The target was a KOW domain-containing protein from a marine sediment metagenome.

Target sequence (residues cited without a prefix): MLEIAPASEFKLRPGMLVLGKVNHTQVPGKISRITRGEVVVDFSGTGYGFTKAMRRRNLQVVLTRKARII

Starting antibody Fv (heavy chain H: and light chain L:, each numbered sequentially): VH: EVQLVESGPGLVQPSQSLSITCTVSGFSLTNYIVHWVRQSPGKGLEWLGVIDSDGDTDYNAAFISRLSITKDNSKSQVFFKMNSLQPNDTAVYYCDRFDPKREEEVYWGQGTLVTVSA VL: DVLMTQSPLSLPVSLGDQASISCRSSQTFLDDDGSIYLEWYLQKPGQSPKLLIYKASNRKYGVPDRFSGSGSGTDFTLKISRVEAEDLGVYYCFQADDETFTFGGGTKLEIK

Backbone model:
């Protein structure tokens, strides 16, 4: 089970694993770049062969290391 | 080449609605975010709202009650509609796109002047 | 929404003067990735806005080095070390740190 939280609760950085809202579906991806008002997410590593500019509100951060230890 | 072009009515009577079409080329609306900005003599530049690649919107709180932004991805068009115009809504209206690969680039349309008769 | 307050509203100068424009935000900028998403724009009559400074202090490619941005937290400054005729127009600060964006009220840089 994935633990997730809104991207607004985190300092975002490249390499973070996220769920992004794409065509009304939550799609796994990785943050590749952060710019003003836009987060570029790479979905290619998940079988979706593209990148998209996303707003923070359409992203949820996947809690991988800290959440799994407990 | 990234290009945005606004097309609007020019003159609007008070209390009527404004509709502006932003036609884009050189990129897909399914992958990019488009913003709307206006410049007026009374308030200068104002950010009005945004429509993202998935069609979700946010609006400046001062405009949220009368502003609607929609799009048609297949036509490469973003639609701006604002109700209840008054003379102080006279402005040049712009659509713009930020370049997520080069954070120092913003692509602006040429702007369209909308005059609300007094 | 984040309020951006600029001062002065009008800044009359002679060519060659130093100019300083202040911008204050109603909220401290969030540091998502170590960046402060505060921008400065110049708009001349009949033209689209032109980005000068991004991330508070970075000059856009092609912007002369007489332009400099600084600041953090809630207080930001744009300085022009030697004003030239091409620098005249209205300057705006702009926050892109929040869910919605906000321009400052503008500062008109004009010849006295």
């Amino acid at each position: 089970m994935l633990e997730i939280a809104p991207a607004s609760e985190f300092k975002l950085r490249p390499g973070m694993l996220v769920l992004g809202k794409v065509n009304h579906t939550q799609v796994p991806g990785k943050i590749s770049r952060i710019t003003r008002g836009e987060v570029v997410v790479d979905f290619s590593g998940t079988g979706y062969g593209f990148t998209k500019a996303m707003r923070r509100r359409n992203l949820q951060v996947v809690l991988t290391r800290k959440a799994r230890i407990i | 080449e990234v290009q945005l072009v606004e097309s609007g009515p020019g003159l609007v009577q008070p209390s009527q609605s404004l509709s502006i079409t932003c036609t884009v080329s050189g990129f897909s609306l399914t992958n990019y975010i488009v913003h709307w900005v206006r410049q007026s003599p009374g308030k200068g530049l104002e950010w009005l709202g945004v429509i993202d690649s998935d069609g979700d919107t946010d609006y400046n709180a001062a405009f949220i009650s009368r502003l609607s932004i929609t799009k048609d991805n297949s036509k490469s068009q973003v639609f701006f509609k604002m109700n209840s115009l008054q003379p102080n809504d006279t402005a040049v209206y712009y659509c713009d796109r930020f370049d997520p690969k080069r954070e120092e680039e913003v692509y602006w349309g040429q702007g369209t002047l909308v005059t609300v008769s007094a | 929404d984040v309020l951006m307050t600029q001062s002065p509203l009008s800044l009359p100068v002679s060519l060659g003067d130093q100019a300083s424009i202040s911008c204050r935000s109603s909220q401290t900028f969030l540091d998502d990735d170590g960046s402060i998403y505060l921008e400065w724009y110049l708009q001349k009559p009949g033209q689209s806005p032109k980005l000068l400074i991004y991330k508070a202090s970075n000059r856009k490619y092609g912007v002369p080095d007489r332009f400099s941005g600084s600041g953090s937290g809630t207080d930001f400054t744009l300085k022009i070390s030697r004003v030239e005729a091409e620098d005249l127009g209205v300057y705006y600060c702009f926050q892109a740190d929040d869910e919605t964006f906000t321009f400052g009220g503008g500062t008109k840089l004009e010849i006295k």

All structures and effects below were computed, and none was measured by experiment.

## Round 1

Binding with glutamate in place of H:Ser53 (CDR-H2) and glutamine in place of H:Pro100 (CDR-H3) was predicted to be weaker. The serine had only grazed Lys52 and Ala53, while the proline had packed on Val40 and made a backbone hydrogen bond to Arg33. The variant could not be placed reliably. A polar glutamine may have suited Val40 poorly, but the two changes were not separated. The starting design remained the baseline.

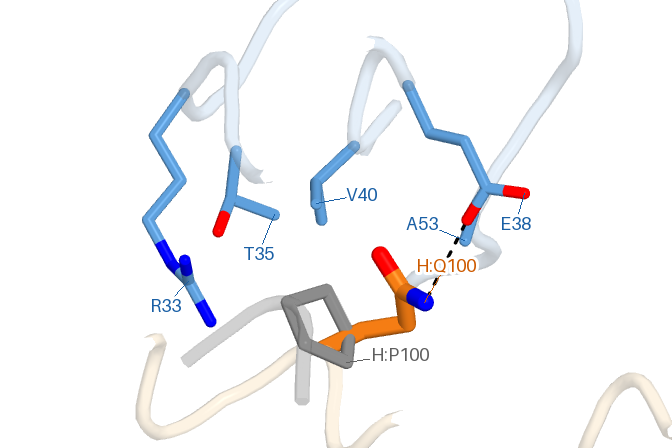
Glutamine in place of H:Pro100 near Arg33, Glu38 and Val40, with the old side chain gray, the new one orange and target residues blue. In every panel, a dashed line is a polar contact in that particular model; only those that persist from model to model count as bonds in the text.

## Round 2

With aspartate in place of H:Thr30 (CDR-H1), the target was expected to be bound about as well as by the baseline. Both residues hydrogen-bonded to Lys52 through their backbone, which probably explained why the side chain mattered little. The added charge formed no salt bridge, and the change was not kept.

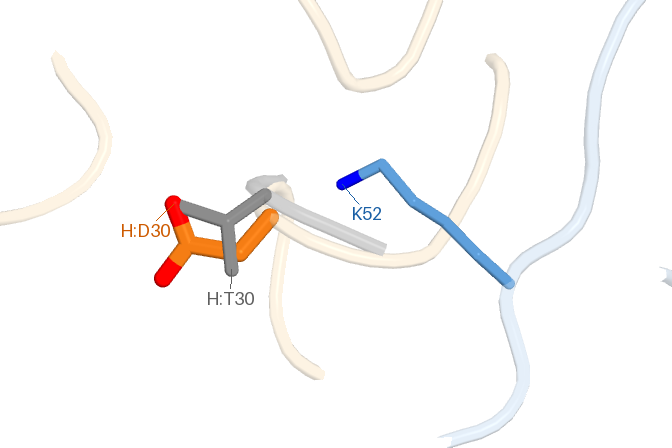
Aspartate in place of H:Thr30, beside Lys52.

## Round 3

Introducing aspartate in place of H:Asn31 and histidine in place of H:Ile33, both in CDR-H1, lowered the predicted affinity. The asparagine had hydrogen-bonded to Lys52 and paired backbones with Ala53. The isoleucine had lain against Glu38, Ala53, Met54 and Arg55. No dependable pose emerged, though a polar histidine plausibly fitted that stretch of strand less well than a hydrocarbon side chain. Both changes were dropped.

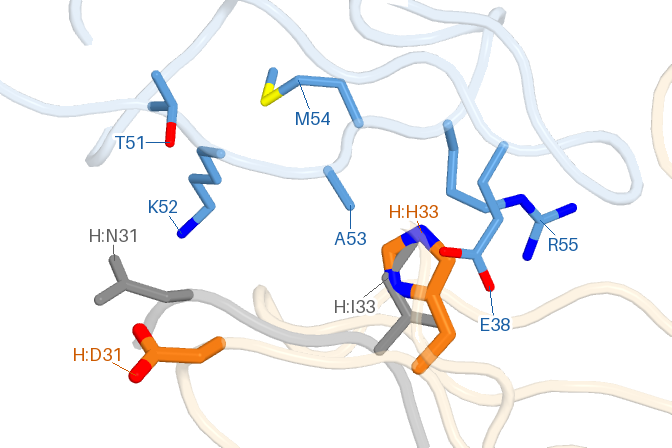
Aspartate in place of H:Asn31 and histidine in place of H:Ile33, with Glu38, Lys52, Ala53, Met54 and Arg55.

## Round 4

Our model estimated that valine in place of H:Asp52 and arginine in place of H:Asp56, both in CDR-H2, greatly diminished binding. H:Asp52 had formed a salt bridge with Arg55 and a hydrogen bond with Asn58, and H:Asp56 had paired with Lys21. The variant's position was uncertain, but removing two acids and adding a positive charge probably clashed with this basic surface. The baseline stood.

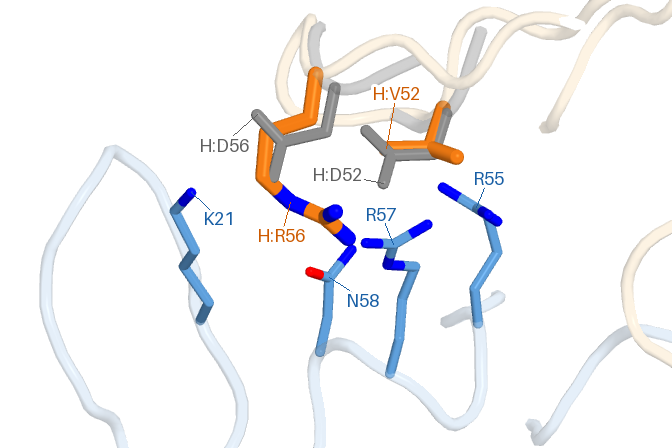
Valine in place of H:Asp52 and arginine in place of H:Asp56, laid onto the earlier design's pose near Lys21, Arg55, Arg57 and Asn58.

## Round 5

Binding with leucine in place of H:Ile33 and tyrosine in place of L:Phe101 (CDR-L3) was predicted to be stronger. The leucine still packed on Glu38, Ala53 and Arg55, though not on Met54. The tyrosine only brushed Arg36, Gly37 and Glu38, whereas the phenylalanine had rested on Gly37.

These local contacts did not explain the gain, which may have come from the interface resettling. New hydrogen bonds joined H:Lys101 to Thr51, H:Glu103 to Thr35 and L:Asp32 to the Leu12 backbone, while L:Asp33 left Ile34. Both changes entered the baseline.

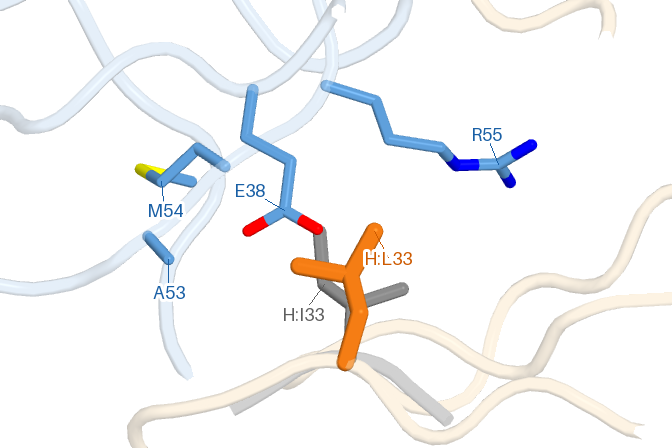
Leucine in place of H:Ile33, among Glu38, Ala53, Met54 and Arg55.

## Round 6

With tyrosine in place of H:Asp54 (CDR-H2) and leucine in place of H:Phe98 (CDR-H3), the target was expected to be bound far worse than by the baseline. The aspartate had held Lys21 in a salt bridge and hydrogen-bonded to the Asn23 backbone, and the phenylalanine had covered Thr35 and Arg36. No trustworthy pose was found. Losing either the charge pair or the flat ring against Arg36 could have been responsible, and neither change was kept.

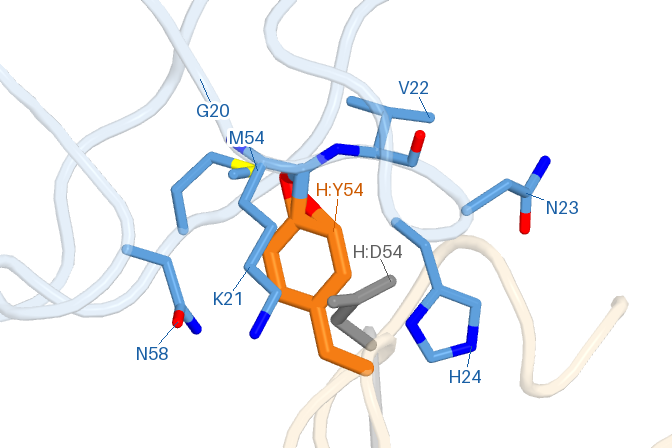
Tyrosine in place of H:Asp54, near Lys21, Asn23 and Asn58.

## Round 7

Introducing histidine in place of H:Asp99 (CDR-H3) sharply lowered the predicted affinity. The aspartate had made no lasting contact with the target and the variant had no reliable pose, so contacts could not account for the loss. The aspartate may have shaped the loop that presented H:Phe98 and H:Pro100, and it was retained.

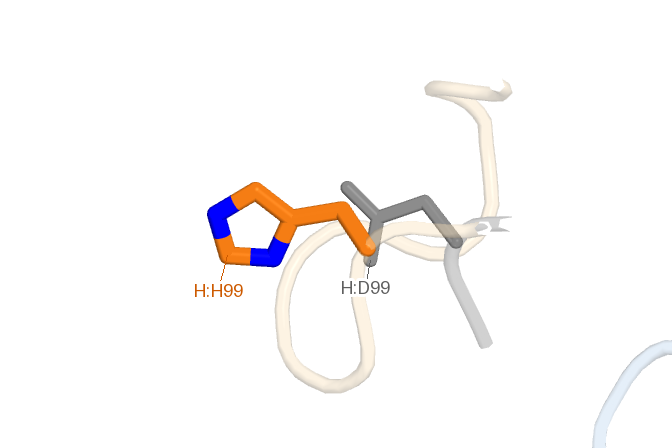
Histidine in place of H:Asp99, with no target residue close enough to be drawn.

## Round 8

Our model estimated that tyrosine in place of H:Phe98 and glutamate in place of L:Ala96 (CDR-L3) greatly diminished binding. Both original residues had packed on Arg36, the phenylalanine also on Thr35. An acid near an arginine might seem attractive, but both replacements added bulk and polarity to what was probably a tight pocket. Without a dependable pose this remained an inference. The baseline was unchanged.

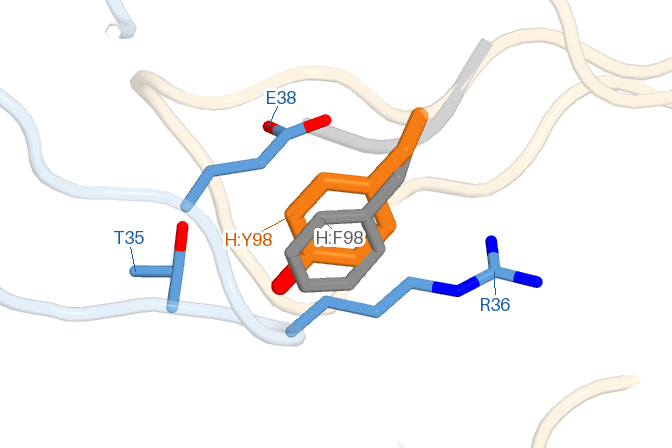
Tyrosine in place of H:Phe98, beside Thr35, Arg36 and Glu38.

## Round 9

Binding with phenylalanine in place of H:Leu33 and serine in place of H:Asp56 was predicted to be weaker. The ring kept the leucine's contacts and reached Met54, and H:Pro100 gained contact with Glu38. The serine, however, gave up the Lys21 salt bridge and scarcely reached Asn58. Backbone pairing between H:Asn31 and Ala53 also vanished, as did the hydrogen bond from H:Asp54 to Asn23. The polar losses seemed to outweigh the extra packing, and the pair was set aside.

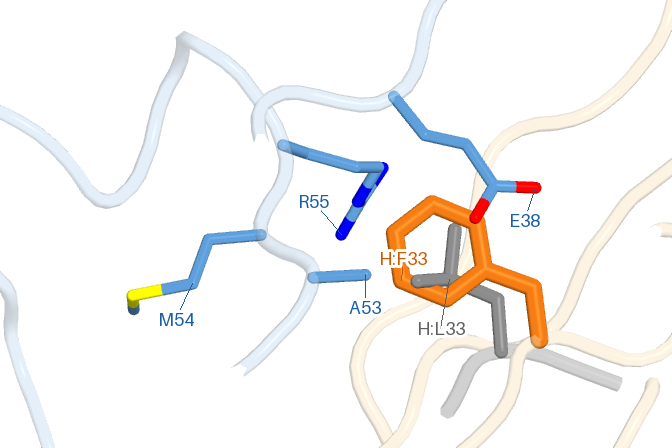
Phenylalanine in place of H:Leu33, against Glu38, Ala53, Met54 and Arg55.

## Round 10

With asparagine in place of H:Leu33 and tyrosine in place of L:Asp32 (CDR-L1), the target was expected to be bound far worse than by the baseline. The leucine had packed on Glu38, Ala53 and Arg55. The aspartate had nestled against Lys11 and Leu12, hydrogen-bonded to the Leu12 backbone and formed a salt bridge with Arg56. The variant could not be positioned with confidence, perhaps because it lost both nonpolar packing and a charged anchor. Neither change was carried forward.

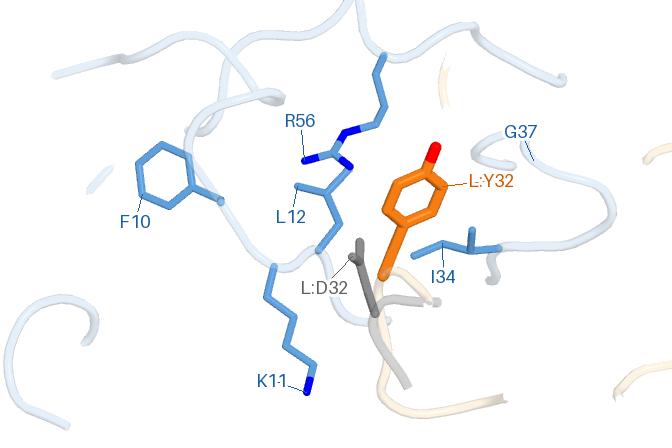
Tyrosine in place of L:Asp32, near Lys11, Leu12 and Arg56.

## Round 11

Introducing threonine in place of H:Asp54 and arginine in place of L:Asp98 (CDR-L3) lowered the predicted affinity. The threonine traded the Lys21 salt bridge and the Asn23 hydrogen bond for a hydrogen bond to Asn58. The arginine found no stable partner, whereas L:Asp98 had paired with Arg56. Nearby, L:Asp31 gained a backbone hydrogen bond to Lys11, and L:Asp32 stopped packing on Leu12. The two lost salt bridges were the likeliest cause, and the baseline was kept.

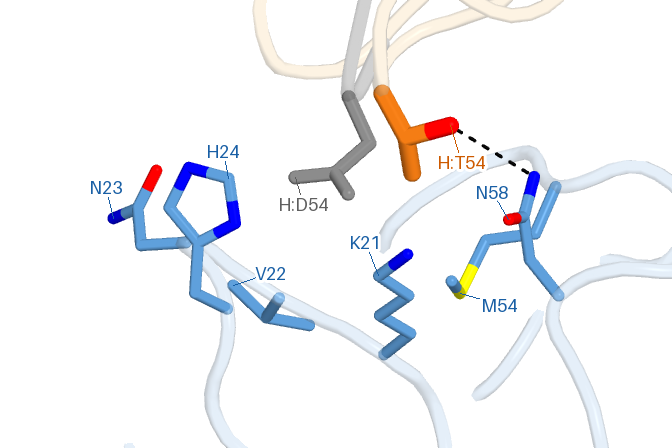
Threonine in place of H:Asp54, near Lys21, Asn23 and Asn58.

## Round 12

Our model estimated that tryptophan in place of L:Asp31 (CDR-L1) and arginine in place of L:Ala96 greatly diminished binding. The aspartate had sat at the fringe of Ile34, Thr35, Arg36 and Arg56, and the alanine directly against Arg36. No credible pose resulted. Both oppositely charged replacements for L:Ala96 had now appeared in much weaker variants, suggesting a lack of room, although neither was tested alone. Both changes were discarded.

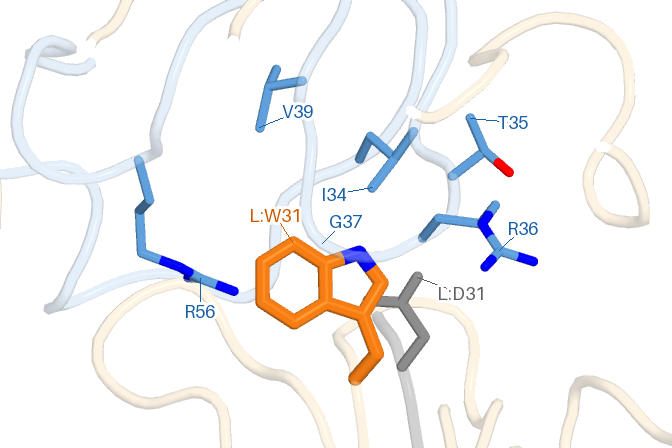
Tryptophan in place of L:Asp31, near Ile34, Thr35, Arg36 and Arg56.

## Round 13

Binding with methionine in place of H:Ser53 and aspartate in place of L:Glu39 (CDR-L1) was predicted to be much weaker. In the baseline, the serine hydrogen-bonded to the Ala53 backbone and the glutamate formed a salt bridge with Arg36. The variant's pose was unresolved. Methionine lacked the serine's hydroxyl, and the shorter aspartate may have fallen short of Arg36 despite keeping the charge. The baseline stayed.

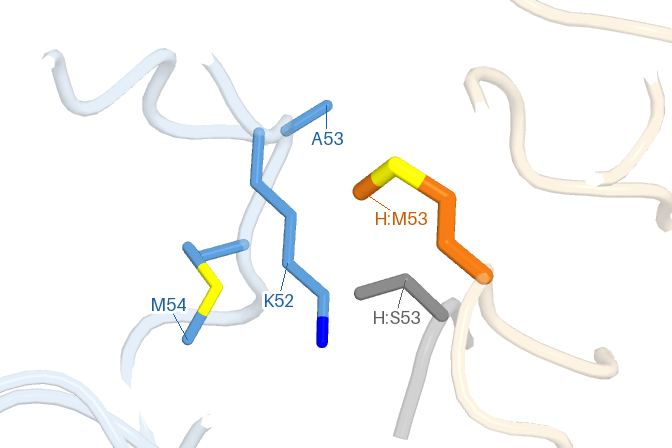
Methionine in place of H:Ser53, beside Lys52, Ala53 and Met54.

## Round 14

With leucine in place of H:Pro100, the target was expected to be bound better than by the baseline. The leucine kept the backbone hydrogen bond to Arg33 and the packing on Val40, and extended onto Glu38 and Ala53. H:Asn31 also settled against Lys52. Fuller nonpolar cover of these strands apparently outweighed the contacts lost between H:Phe98 and Thr35, H:Lys101 and Thr51, and framework L:Tyr41 and Arg36. The change joined the baseline.

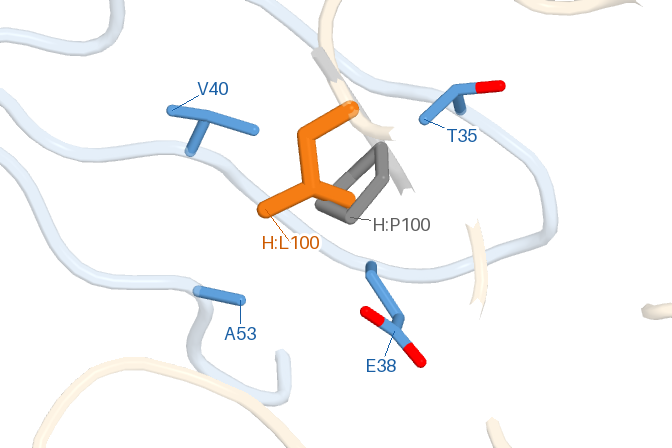
Leucine in place of H:Pro100, among Thr35, Glu38, Val40 and Ala53.

## Round 15

Introducing lysine in place of H:Leu33 and threonine in place of H:Asp52 sharply lowered the predicted affinity. The leucine had lain on Glu38, Ala53 and Arg55, and the aspartate had bonded to Arg55 and Asn58. No reliable pose was obtained. Although lysine might have paired with Glu38, it probably brought a positive charge beside Arg55 just as that residue lost its acidic partner. Neither change was adopted.

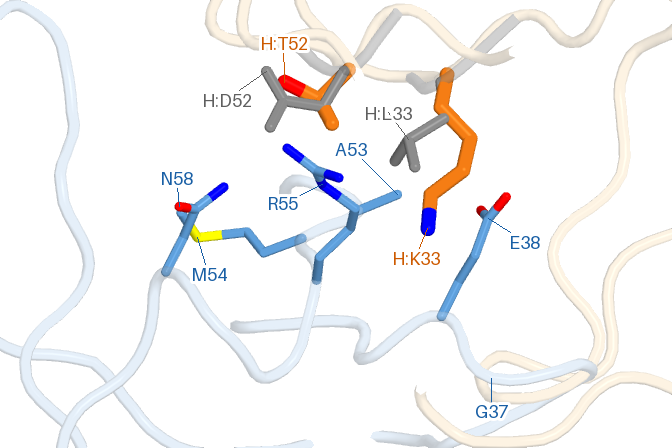
Lysine in place of H:Leu33 and threonine in place of H:Asp52, laid onto the earlier design's pose near Glu38, Ala53, Arg55 and Asn58.

## Round 16

Our model estimated that methionine in place of H:Asn31 and asparagine in place of L:Tyr101 greatly diminished binding. H:Asn31 had packed on Lys52 and paired backbones with Ala53, while the tyrosine by now hydrogen-bonded to the Arg36 backbone. The variant could not be placed securely. A short asparagine was unlikely to span the tyrosine's reach, and methionine may have disturbed the backbone pairing. The baseline held.

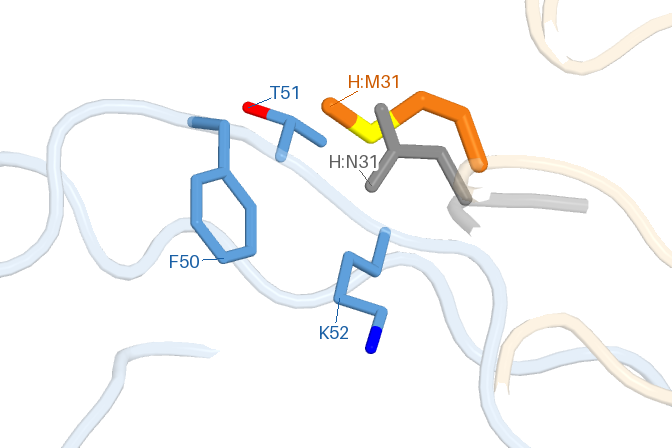
Methionine in place of H:Asn31, near Phe50, Thr51 and Lys52.

## Round 17

Binding with phenylalanine in place of H:Leu33 and serine in place of H:Asp58 (CDR-H2) was predicted to be stronger. The ring again added Met54 to the leucine's contacts, and the serine exchanged a salt bridge with Arg57 for a hydrogen bond to Arg55. Around them, H:Ser53 packed on Lys52, H:Asp54 formed a salt bridge with it, and the H:Asp56 backbone bonded to Arg55. H:Thr30 and H:Asn31 let go of Lys52, and H:Asp52 of Asn58.

The same phenylalanine had appeared in the weaker variant of round 9, so its value probably depended on the accompanying changes. Both changes were kept.

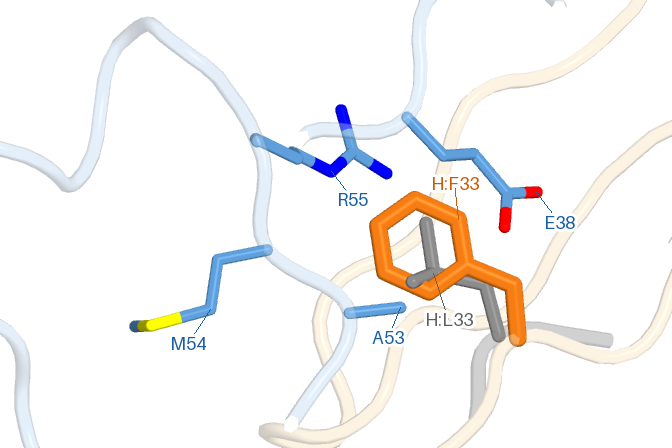
Phenylalanine in place of H:Leu33, with Glu38, Ala53, Met54 and Arg55.

## The final design

The round 17 design was the best overall, with a confidently modelled interface and far stronger predicted binding than the start. It carried H:Phe33, H:Ser58, H:Leu100 and L:Tyr101.

Final sequence: VH: EVQLVESGPGLVQPSQSLSITCTVSGFSLTNYFVHWVRQSPGKGLEWLGVIDSDGDTSYNAAFISRLSITKDNSKSQVFFKMNSLQPNDTAVYYCDRFDLKREEEVYWGQGTLVTVSA VL: DVLMTQSPLSLPVSLGDQASISCRSSQTFLDDDGSIYLEWYLQKPGQSPKLLIYKASNRKYGVPDRFSGSGSGTDFTLKISRVEAEDLGVYYCFQADDETYTFGGGTKLEIK

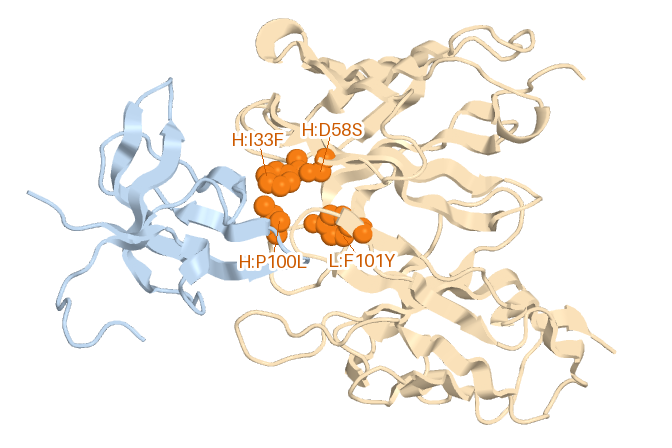
The final complex, with the target pale blue, the binder pale orange and side chains that differ from the start as orange spheres.

## What the target wanted

The predictions favored acids around a nonpolar center. That center needed hydrophobic side chains: leucine or phenylalanine at H:33, over Glu38, Ala53 and Arg55, and leucine at H:100, over Val40 and Ala53. The latter was the only gain traced to a single change.

In the final model, Arg36 was enclosed by H:Phe98, L:Tyr37, L:Tyr101 and the small L:Ala96, with salt bridges from L:Glu39 and H:Glu104, which also reached Arg33. Arg55 paired with H:Asp52 and L:Glu99 and hydrogen-bonded to H:Ser58. H:Asp54 met Lys52, L:Asp32 met Arg56, and H:Asn31 and H:Ser53 held the Ala53 backbone.

The predictions disfavored polar or charged residues at H:33, larger residues at H:53 or L:96, shortening L:Glu39, and removing the acids at H:52, H:54, H:56 or L:32, although the acid at H:58 could be spared. Most of these cautions came from paired changes and were therefore tentative. The clearest concerned H:Asp99, where histidine alone greatly weakened predicted binding even though the aspartate had no steady hold on the target.